# Fitting a nanobody to an ArsR family regulator

The surface we're looking at is mostly helical, bordered by strand and loop, with acidic side chains scattered among aromatic and aliphatic ones. It belongs to an ArsR family transcriptional regulator from Halobacteriales, and our binder, a nanobody, covers it with its three CDR loops and some framework.

Here is the target: MCCCTEQTYRDWESQLDDLTPSAKFVYTVLEYEGPLTQKTLAEETRLSQRSVRSALSDLTEAGLVEERIYPADARQRLYALDTE

And the starting nanobody: EVQLVESGGGLVEAGGSLRLSCVASGLPRRYTVLAWFRQVPGQEREFVSHINLVVGITYYADSVKGRFTISRDNAKNAMYLQMNELKPDDTAVYYCAAARPGNRPYLSVEDIDFWGQGTQVTVSS

The two are predicted to dock like this:
């Protein structure tokens, strides 16, 4: 039975404070520049590829970022702020 | 369901200070921007300030810069507007509002998907 929706929303806002500085920086770059690949994010932020991937994983788990297919090169993914 | 509940309005003398609060509940995760708007009867709602809950970046309308400070407390699920050096022209109903993120310093009414019920601020001269 679904009965914990309000507690989940409050826990989510606390999770925002737990985001790392790298995750917040990646979020800001996506807000300013729109959809980007992991490679471009690493170039723009000057973070390692591993740090960008970890930041994107954290942001996706928090419900802030979505992954899209990159039509020009299916080996890559685009990442964007969730605005649906 | 989404609720934005304002409090802290009231009557204050010109030059005084007031702190407004907004408590949000049920807000979808993608709504990371909270804002204050105000409205004088017979006029359109006017942007005052907004804050991004993820990164803490803030923006202010020119008319309130240096006098108003927006802040947030994610643990309490609350946003605040500290209003100092109040003027009679600041008299209005103040609304809490929520929007999706975007790279924009000012918000318009069309950017807002959720509104609170408003709290009256009256500044006497």
């Amino acid at each position: 039975m679904c009965c914990c929706t309000e507690q989940t929303y409050r826990d989510w806002e606390s999770q925002l404070d737990d985001l790392t500085p790298s995750a917040k920086f990646v979020y800001t770059v996506l807000e300013y520049e729109g959809p980007l690949t992991q490679k471009t994010l690493a170039e723009e932020t000057r973070l390692s590829q591993r740090s960008v991937r970890s930041a994107l994983s954290d942001l996706t788990e928090a419900g802030l970022v979505e992954e899209r297919i990159y039509p020009a090169d299916a080996r890559q993914r685009l990442y964007a702020l969730d605005t649906e | 369901e989404v609720q934005l509940v304002e409090s802290g309005g009231g009557l204050v003398e010109a030059g005084g200070s007031l702190r407004l609060s907004c408590v949000a509940s049920g807000l979808p995760r993608r709504y990371t921007v909270l804002a204050w708007f105000r409205q004088v009867p017979g006029q359109e709602r006017e942007f005052v300030s907004h804050i991004n809950l993820v990164v803490g970046i803030t923006y202010y309308a020119d008319s309130v810069k240096g006098r108003f400070t927006i802040s947030r407390d994610n643990a309490k699920n609350a946003m605040y507007l500290q209003m100092n050096e109040l003027k009679p022209d600041d008299t209005a109903v103040y609304y809490c509002a929520a929007a999706r993120p975007g790279n924009r310093p000012y918000l318009s009414v069309e950017d807002i998907d959720f509104w609170g019920q408003g709290t009256q601020v009256t500044v006497s001269s």

Every structure and outcome here is computed, so experiments might tell a different story. Numbering runs sequentially along each chain, without an antibody scheme.

## Step 1: R30S/L53R

Here's the takeaway for R30S/L53R: predicted binding improves. In CDR1, Arg30 rests against the target's Asp82 and Thr83; the smaller serine meets Thr83 and Glu84, hydrogen-bonding to the latter's backbone. In CDR2, Leu53 grazes target Leu16, while arginine also brushes Trp12 and the oppositely charged Glu13. Either swap could be responsible, and both enter the current lead.

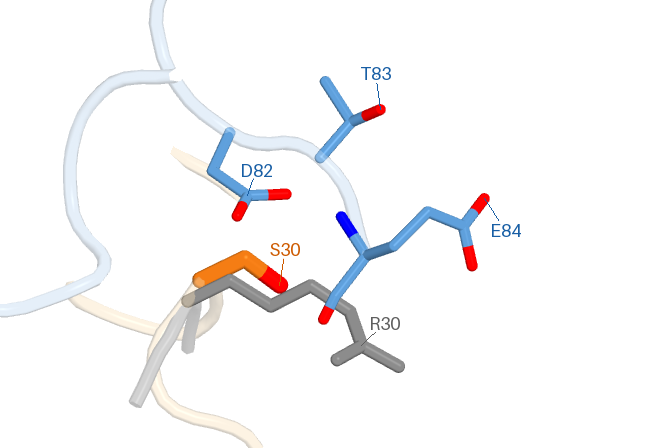
R30S, with the old side chain gray, the new one orange, and target Asp82, Thr83 and Glu84 blue. These views use one predicted model apiece and draw its polar contacts as dashes; the description keeps to bonds found in a majority of the models.

## Step 2: N52T/V55T/N103R

Versus the current lead, N52T/V55T/N103R is predicted to bind far worse. Beforehand, binder Asn52 hydrogen-bonds to target Tyr27, Val55 touches target Lys24 and Tyr27, and Asn103 meets target Tyr32. Afterwards, the nanobody can't be placed reliably. Losing Asn52's bond is one possible cause, and we discard the trio.

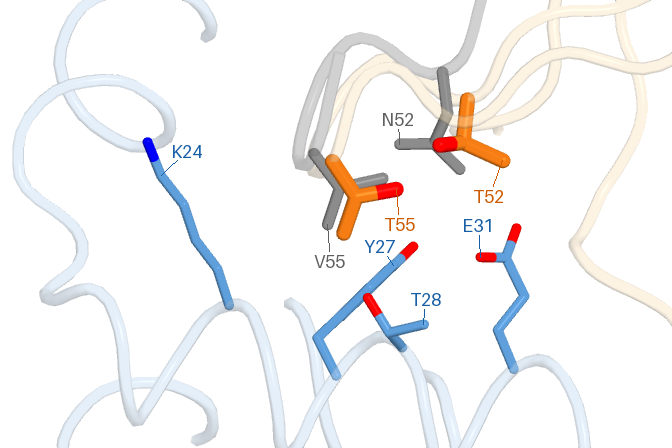
V55T and N52T beside target Lys24, Tyr27, Thr28 and Glu31.

## Step 3: T32H

Following T32H, computed affinity increases over the current lead. Like threonine, histidine at this CDR1 position hydrogen-bonds to target Tyr27, but it also lies against Tyr27 and Leu64. The ring probably fills space that threonine leaves open. Binder Asn52 also gains a hydrogen bond to target Glu31. We keep this swap.

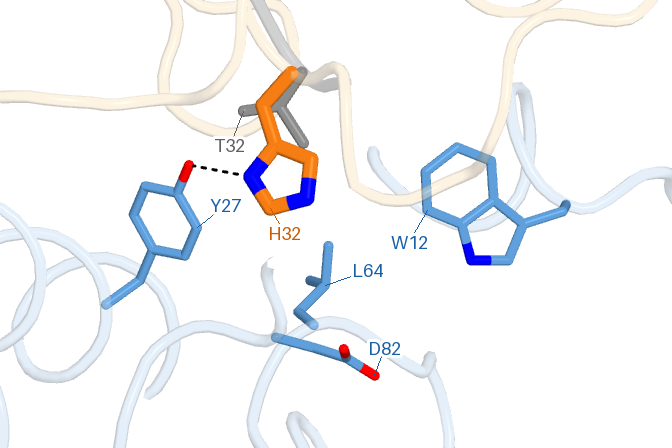
T32H among target Trp12, Tyr27, Leu64 and Asp82.

## Step 4: N103R

With the current lead as baseline, N103R keeps predicted affinity about level. In CDR3, Asn103 leans on target Tyr32, whereas arginine only skims Glu31 and Tyr32. The new charge forms no salt bridge, and asparagine stays.

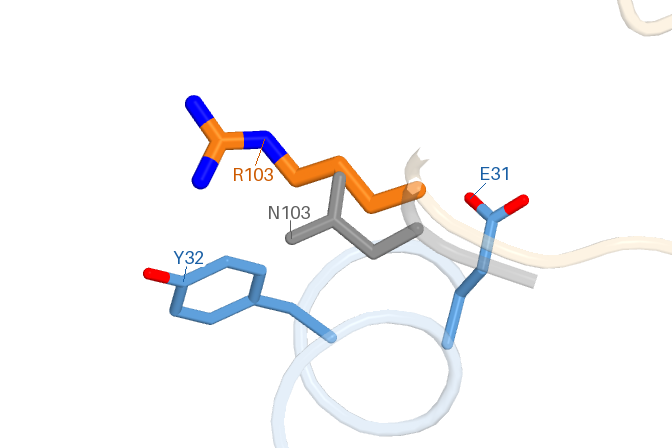
N103R near target Glu31 and Tyr32.

## Step 5: S30T/P101L

Once S30T/P101L is made, the binder is expected to grip more loosely than the current lead. Thr30 keeps target Thr83 and adds Glu84. In CDR3, Pro101 sits against target Glu31 and Leu81; leucine trades Glu31 for Thr83, and binder Asn52 and Gly102 lose their hydrogen bonds to Glu31. Proline's rigid ring may hold the loop in place. Neither swap is kept.

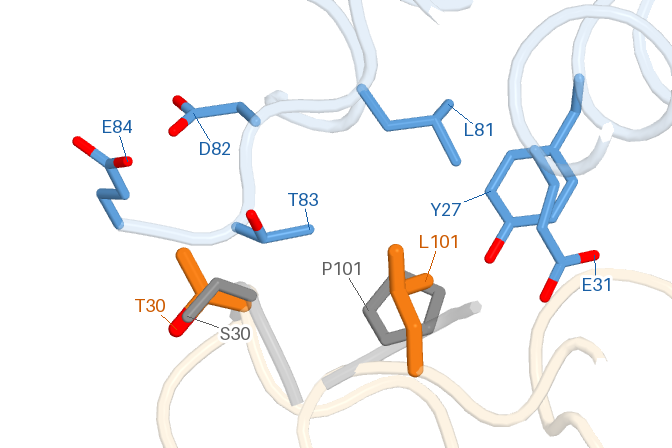
P101L and S30T with target Tyr27, Glu31 and Leu81 through Glu84.

## Step 6: S30I/V54A

The takeaway for S30I/V54A is that modelled binding deteriorates sharply. In the lead, Ser30 touches target Thr83, and Val54 in CDR2 nestles among target Leu16, Tyr27 and Leu64. The variant has no trustworthy placement, and we drop it. Alanine may underfill that hydrophobic patch, though the bulkier Ile30 could contribute.

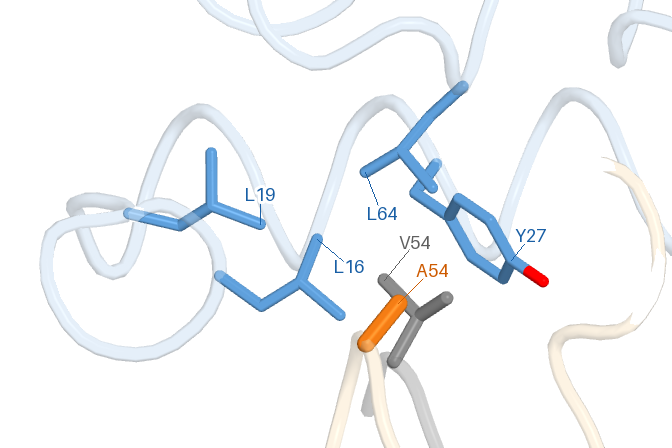
V54A facing target Leu16, Leu19, Tyr27 and Leu64.

## Step 7: V55T/T58P/R104G

Against the current lead, V55T/T58P/R104G is predicted to bind better. In CDR2, Thr55 retains valine's contact with target Tyr27 but releases Lys24, and position 58 has no lasting contact either way. In CDR3, Gly104 grazes target Tyr32, where arginine had no steady partner. These contacts don't explain the gain; loop shape might. All three go forward.

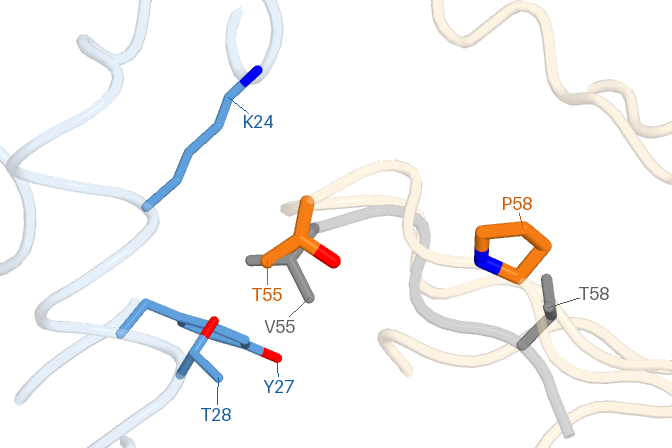
V55T and T58P with target Lys24, Tyr27 and Thr28.

## Step 8: V54I/P101V/N103R

Following V54I/P101V/N103R, computed affinity falls far below the current lead's. Ile54 keeps valine's partners, and binder position 103 is disengaged before and after. Val101, however, only brushes target Leu81 and Thr83, and the backbone hydrogen bond from binder Gly102 to target Glu31 disappears. Suspicion falls on the proline swap, and the lead stands.

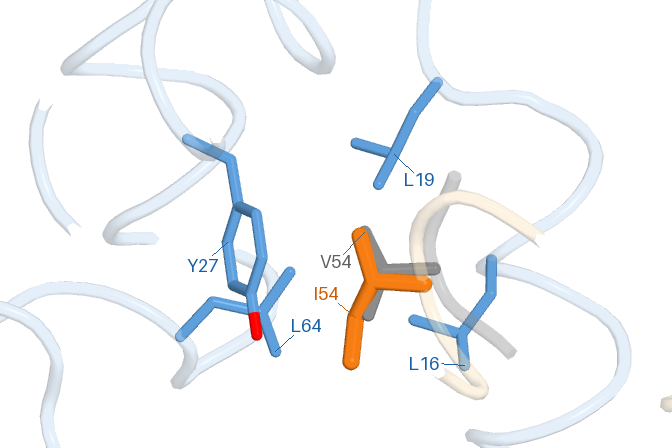
V54I among target Leu16, Leu19, Tyr27 and Leu64.

## Step 9: P101V

Taking the current lead as baseline, P101V greatly lowers predicted affinity. So this swap suffices alone. Proline's snug fit against target Glu31 and Leu81 gives way to glancing contacts, and binder Gly102 again loses its bond. Proline restricts the backbone, plausibly aiming its neighbour at Glu31, and it stays.

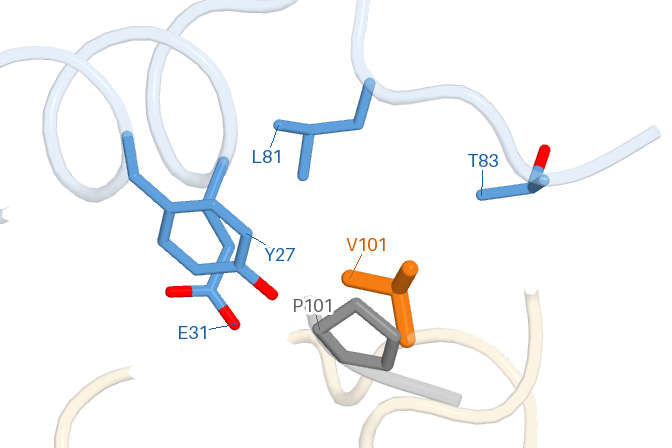
P101V beside target Tyr27, Glu31, Leu81 and Thr83.

## Step 10: V54I/P101V

With V54I/P101V made, the modelled grip is far looser than the current lead's. Ile54 holds target Tyr27 and Leu64 but loses Leu16, Val101 shifts onto target Thr83, and binder Gly102's bond is gone. A larger hydrophobe at 54 apparently can't compensate, so we keep neither.

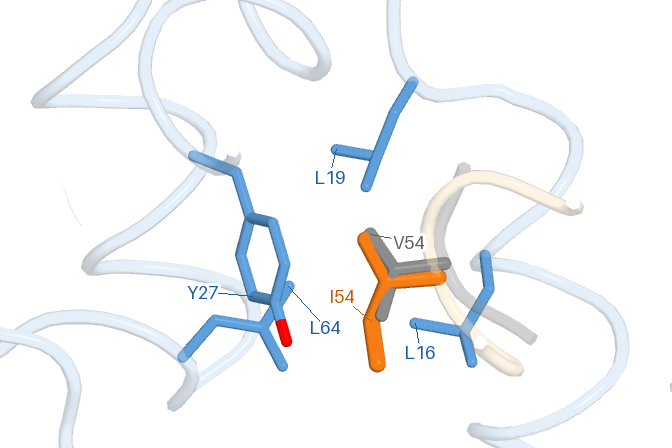
V54I next to target Leu16, Leu19, Tyr27 and Leu64.

## Step 11: P101V/N103R

Here's the takeaway for P101V/N103R: predicted binding deteriorates badly. Arg103 merely skims target Glu31 and Tyr32. Val101 does reach target Glu31 and Thr83, yet binder Gly102's bond still breaks, suggesting that simply touching Glu31 isn't enough. The lead is unchanged.

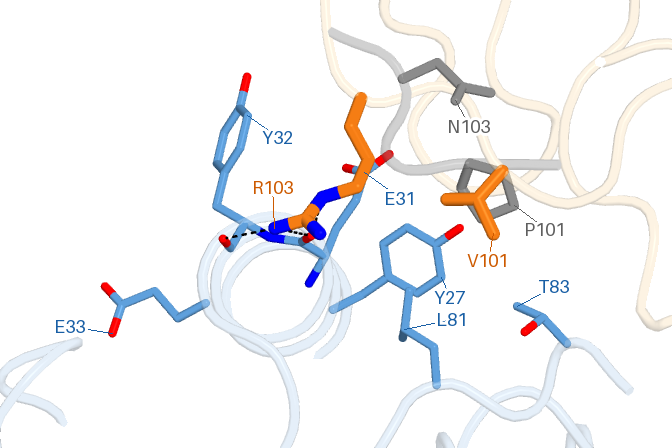
P101V and N103R with target Tyr27, Glu31, Tyr32, Leu81 and Thr83.

## Step 12: G102T

Versus the current lead, G102T is computed to bind worse. Glycine's backbone bond to target Glu31 becomes a faint touch, and binder Asn103's renewed contact with target Tyr32 doesn't make up for it. Glycine may allow a backbone shape that branched threonine resists. We retain glycine.

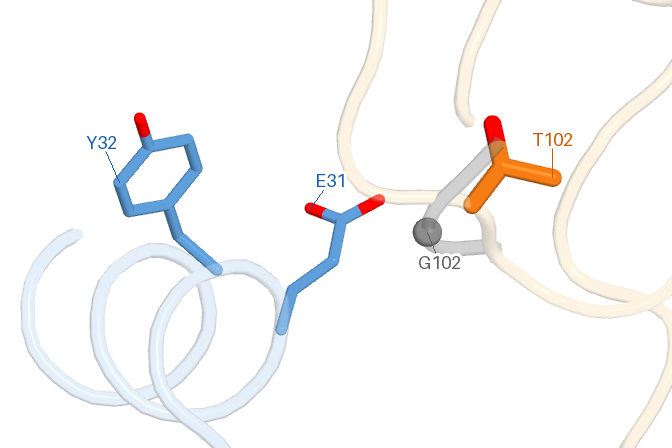
G102T beside target Glu31 and Tyr32.

## Step 13: I57N

Following I57N, predicted affinity stays near the current lead's. Hydrophobic or polar, this CDR2 side chain hardly reaches target Thr28, which probably explains the indifference. Isoleucine remains.

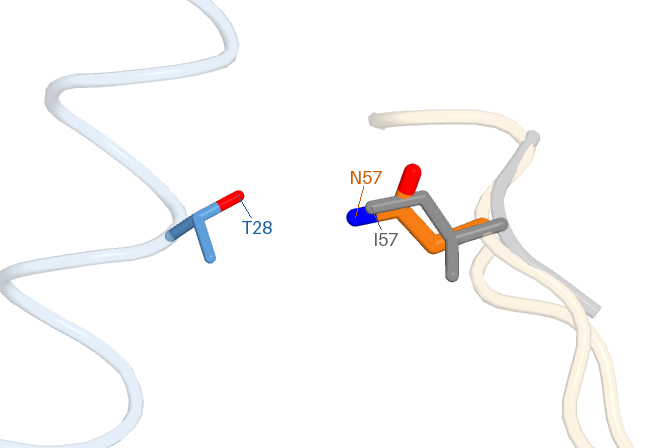
I57N near target Thr28.

## Step 14: R29N/V54S

Relative to the current lead, R29N/V54S lowers expected affinity steeply. In the lead, CDR1's Arg29 lies against target Trp12 and Val54 fills the hydrophobic patch; the variant finds no dependable binding position. Small, polar serine seems ill suited to that patch, though shortening Arg29 may also matter. Both swaps are dropped.

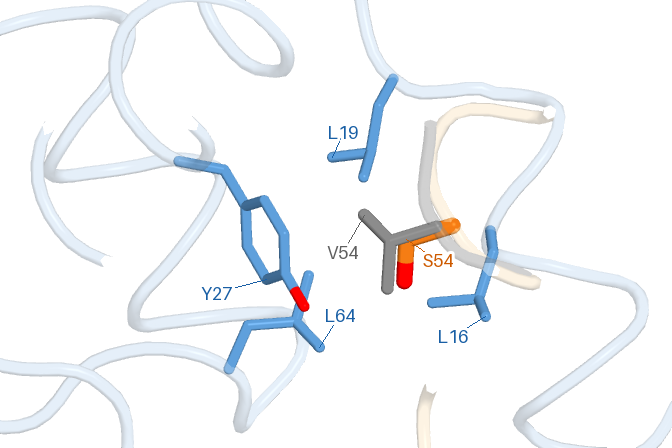
V54S, overlaid on the earlier design's pose, with target Leu16, Leu19, Tyr27 and Leu64.

## Step 15: V33R/N103R

Once V33R/N103R is made, the binder is predicted to grip about as tightly as the current lead. Neither position had a steady partner. Now Arg33 in CDR1 forms a salt bridge with target Glu31, and Arg103 grazes that region. The cost of stripping water from the charges may offset their attraction. We leave both out.

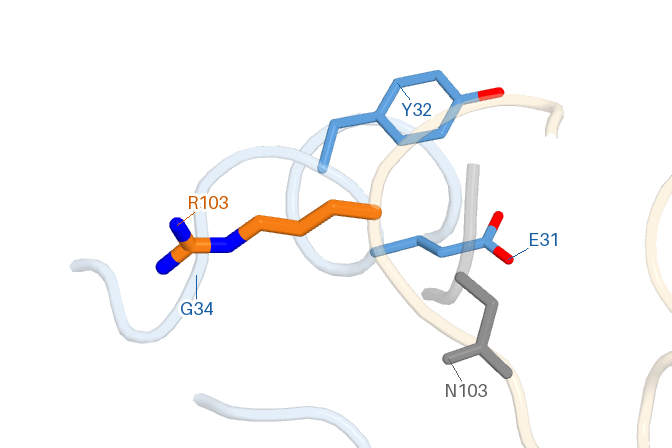
N103R, with the old binder overlaid on the new pose, near target Glu31, Tyr32 and Gly34.

## Step 16: L34Q/P101V/N103R

For L34Q/P101V/N103R, the takeaway is that computed binding deteriorates. Binder positions 34 and 103 make no lasting contact before or after. Val101 moves to target Thr83, Gly102 loses target Glu31, and framework Arg72 loses its salt bridge to target Asp17. New contacts from binder His32 and Arg53 may make this drop milder than P101V's alone. Nothing carries forward.

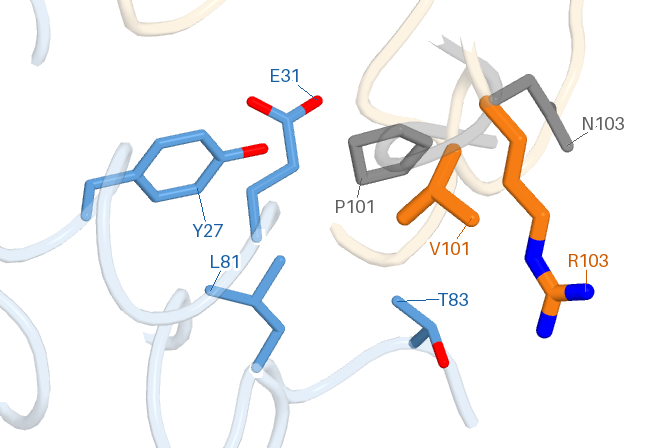
P101V and N103R with target Tyr27, Glu31, Leu81 and Thr83.

## Step 17: N103R/I112A

Compared with the current lead, N103R/I112A is predicted to bind about equally well. Neither CDR3 position engages the target steadily with either side chain, consistent with the flat result. The lead stays.

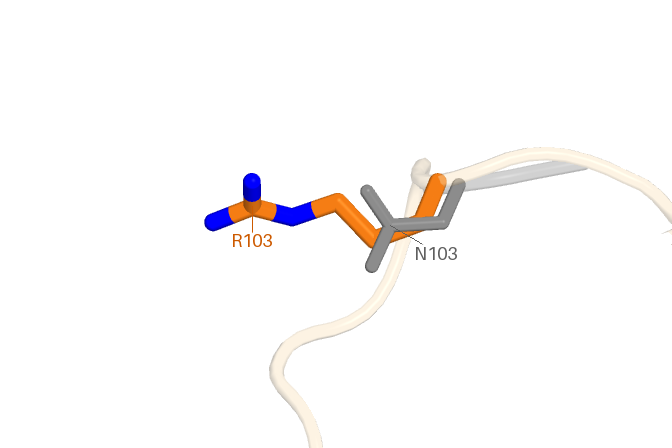
N103R, with no target residue close enough to draw.

## Step 18: R53S

Following R53S, modelled affinity decreases from the current lead's. By now Arg53 forms a salt bridge with target Glu13, whereas serine just grazes Leu16. Binder Arg72's bridge to target Asp17 goes too. This acidic helix seems to favor a long, positive side chain, so arginine stays.

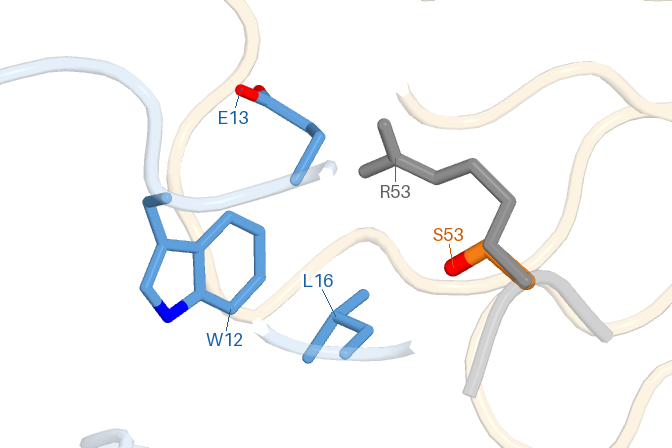
R53S beside target Trp12, Glu13 and Leu16.

## R30S/T32H/L53R/V55T/T58P/R104G together

The best design overall combines steps 1, 3 and 7. It is predicted to bind far better than the start, with a confidently modelled interface.

Here is its sequence: EVQLVESGGGLVEAGGSLRLSCVASGLPRSYHVLAWFRQVPGQEREFVSHINRVTGIPYYADSVKGRFTISRDNAKNAMYLQMNELKPDDTAVYYCAAARPGNGPYLSVEDIDFWGQGTQVTVSS

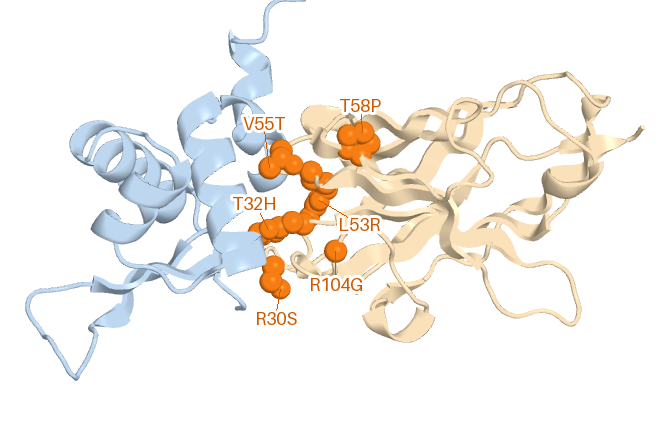
The final complex, target pale blue and binder pale orange, with side chains changed from the start as orange spheres.

So what does this target want? Around its Tyr27, the predictions favor hydrogen bonds and close packing from binder His32 and Asn52, with hydrophobic Val54 also covering target Leu16 and Leu64. At the target's Glu31, they favor Pro101 followed by Gly102, whose backbone supplies the hydrogen bond. Opposite the target's Glu13 and Asp17, they favor positive charge, from Arg53 and Arg72.

Binder positions 57 and 103 look tolerant, and an extra salt bridge from position 33 brings no evident gain. The predictions argue against replacing Pro101, putting threonine at 102 or trimming Arg53 to serine. More tentatively, since these swaps never appear alone, they disfavor threonine at 52 and a small or polar side chain at 54.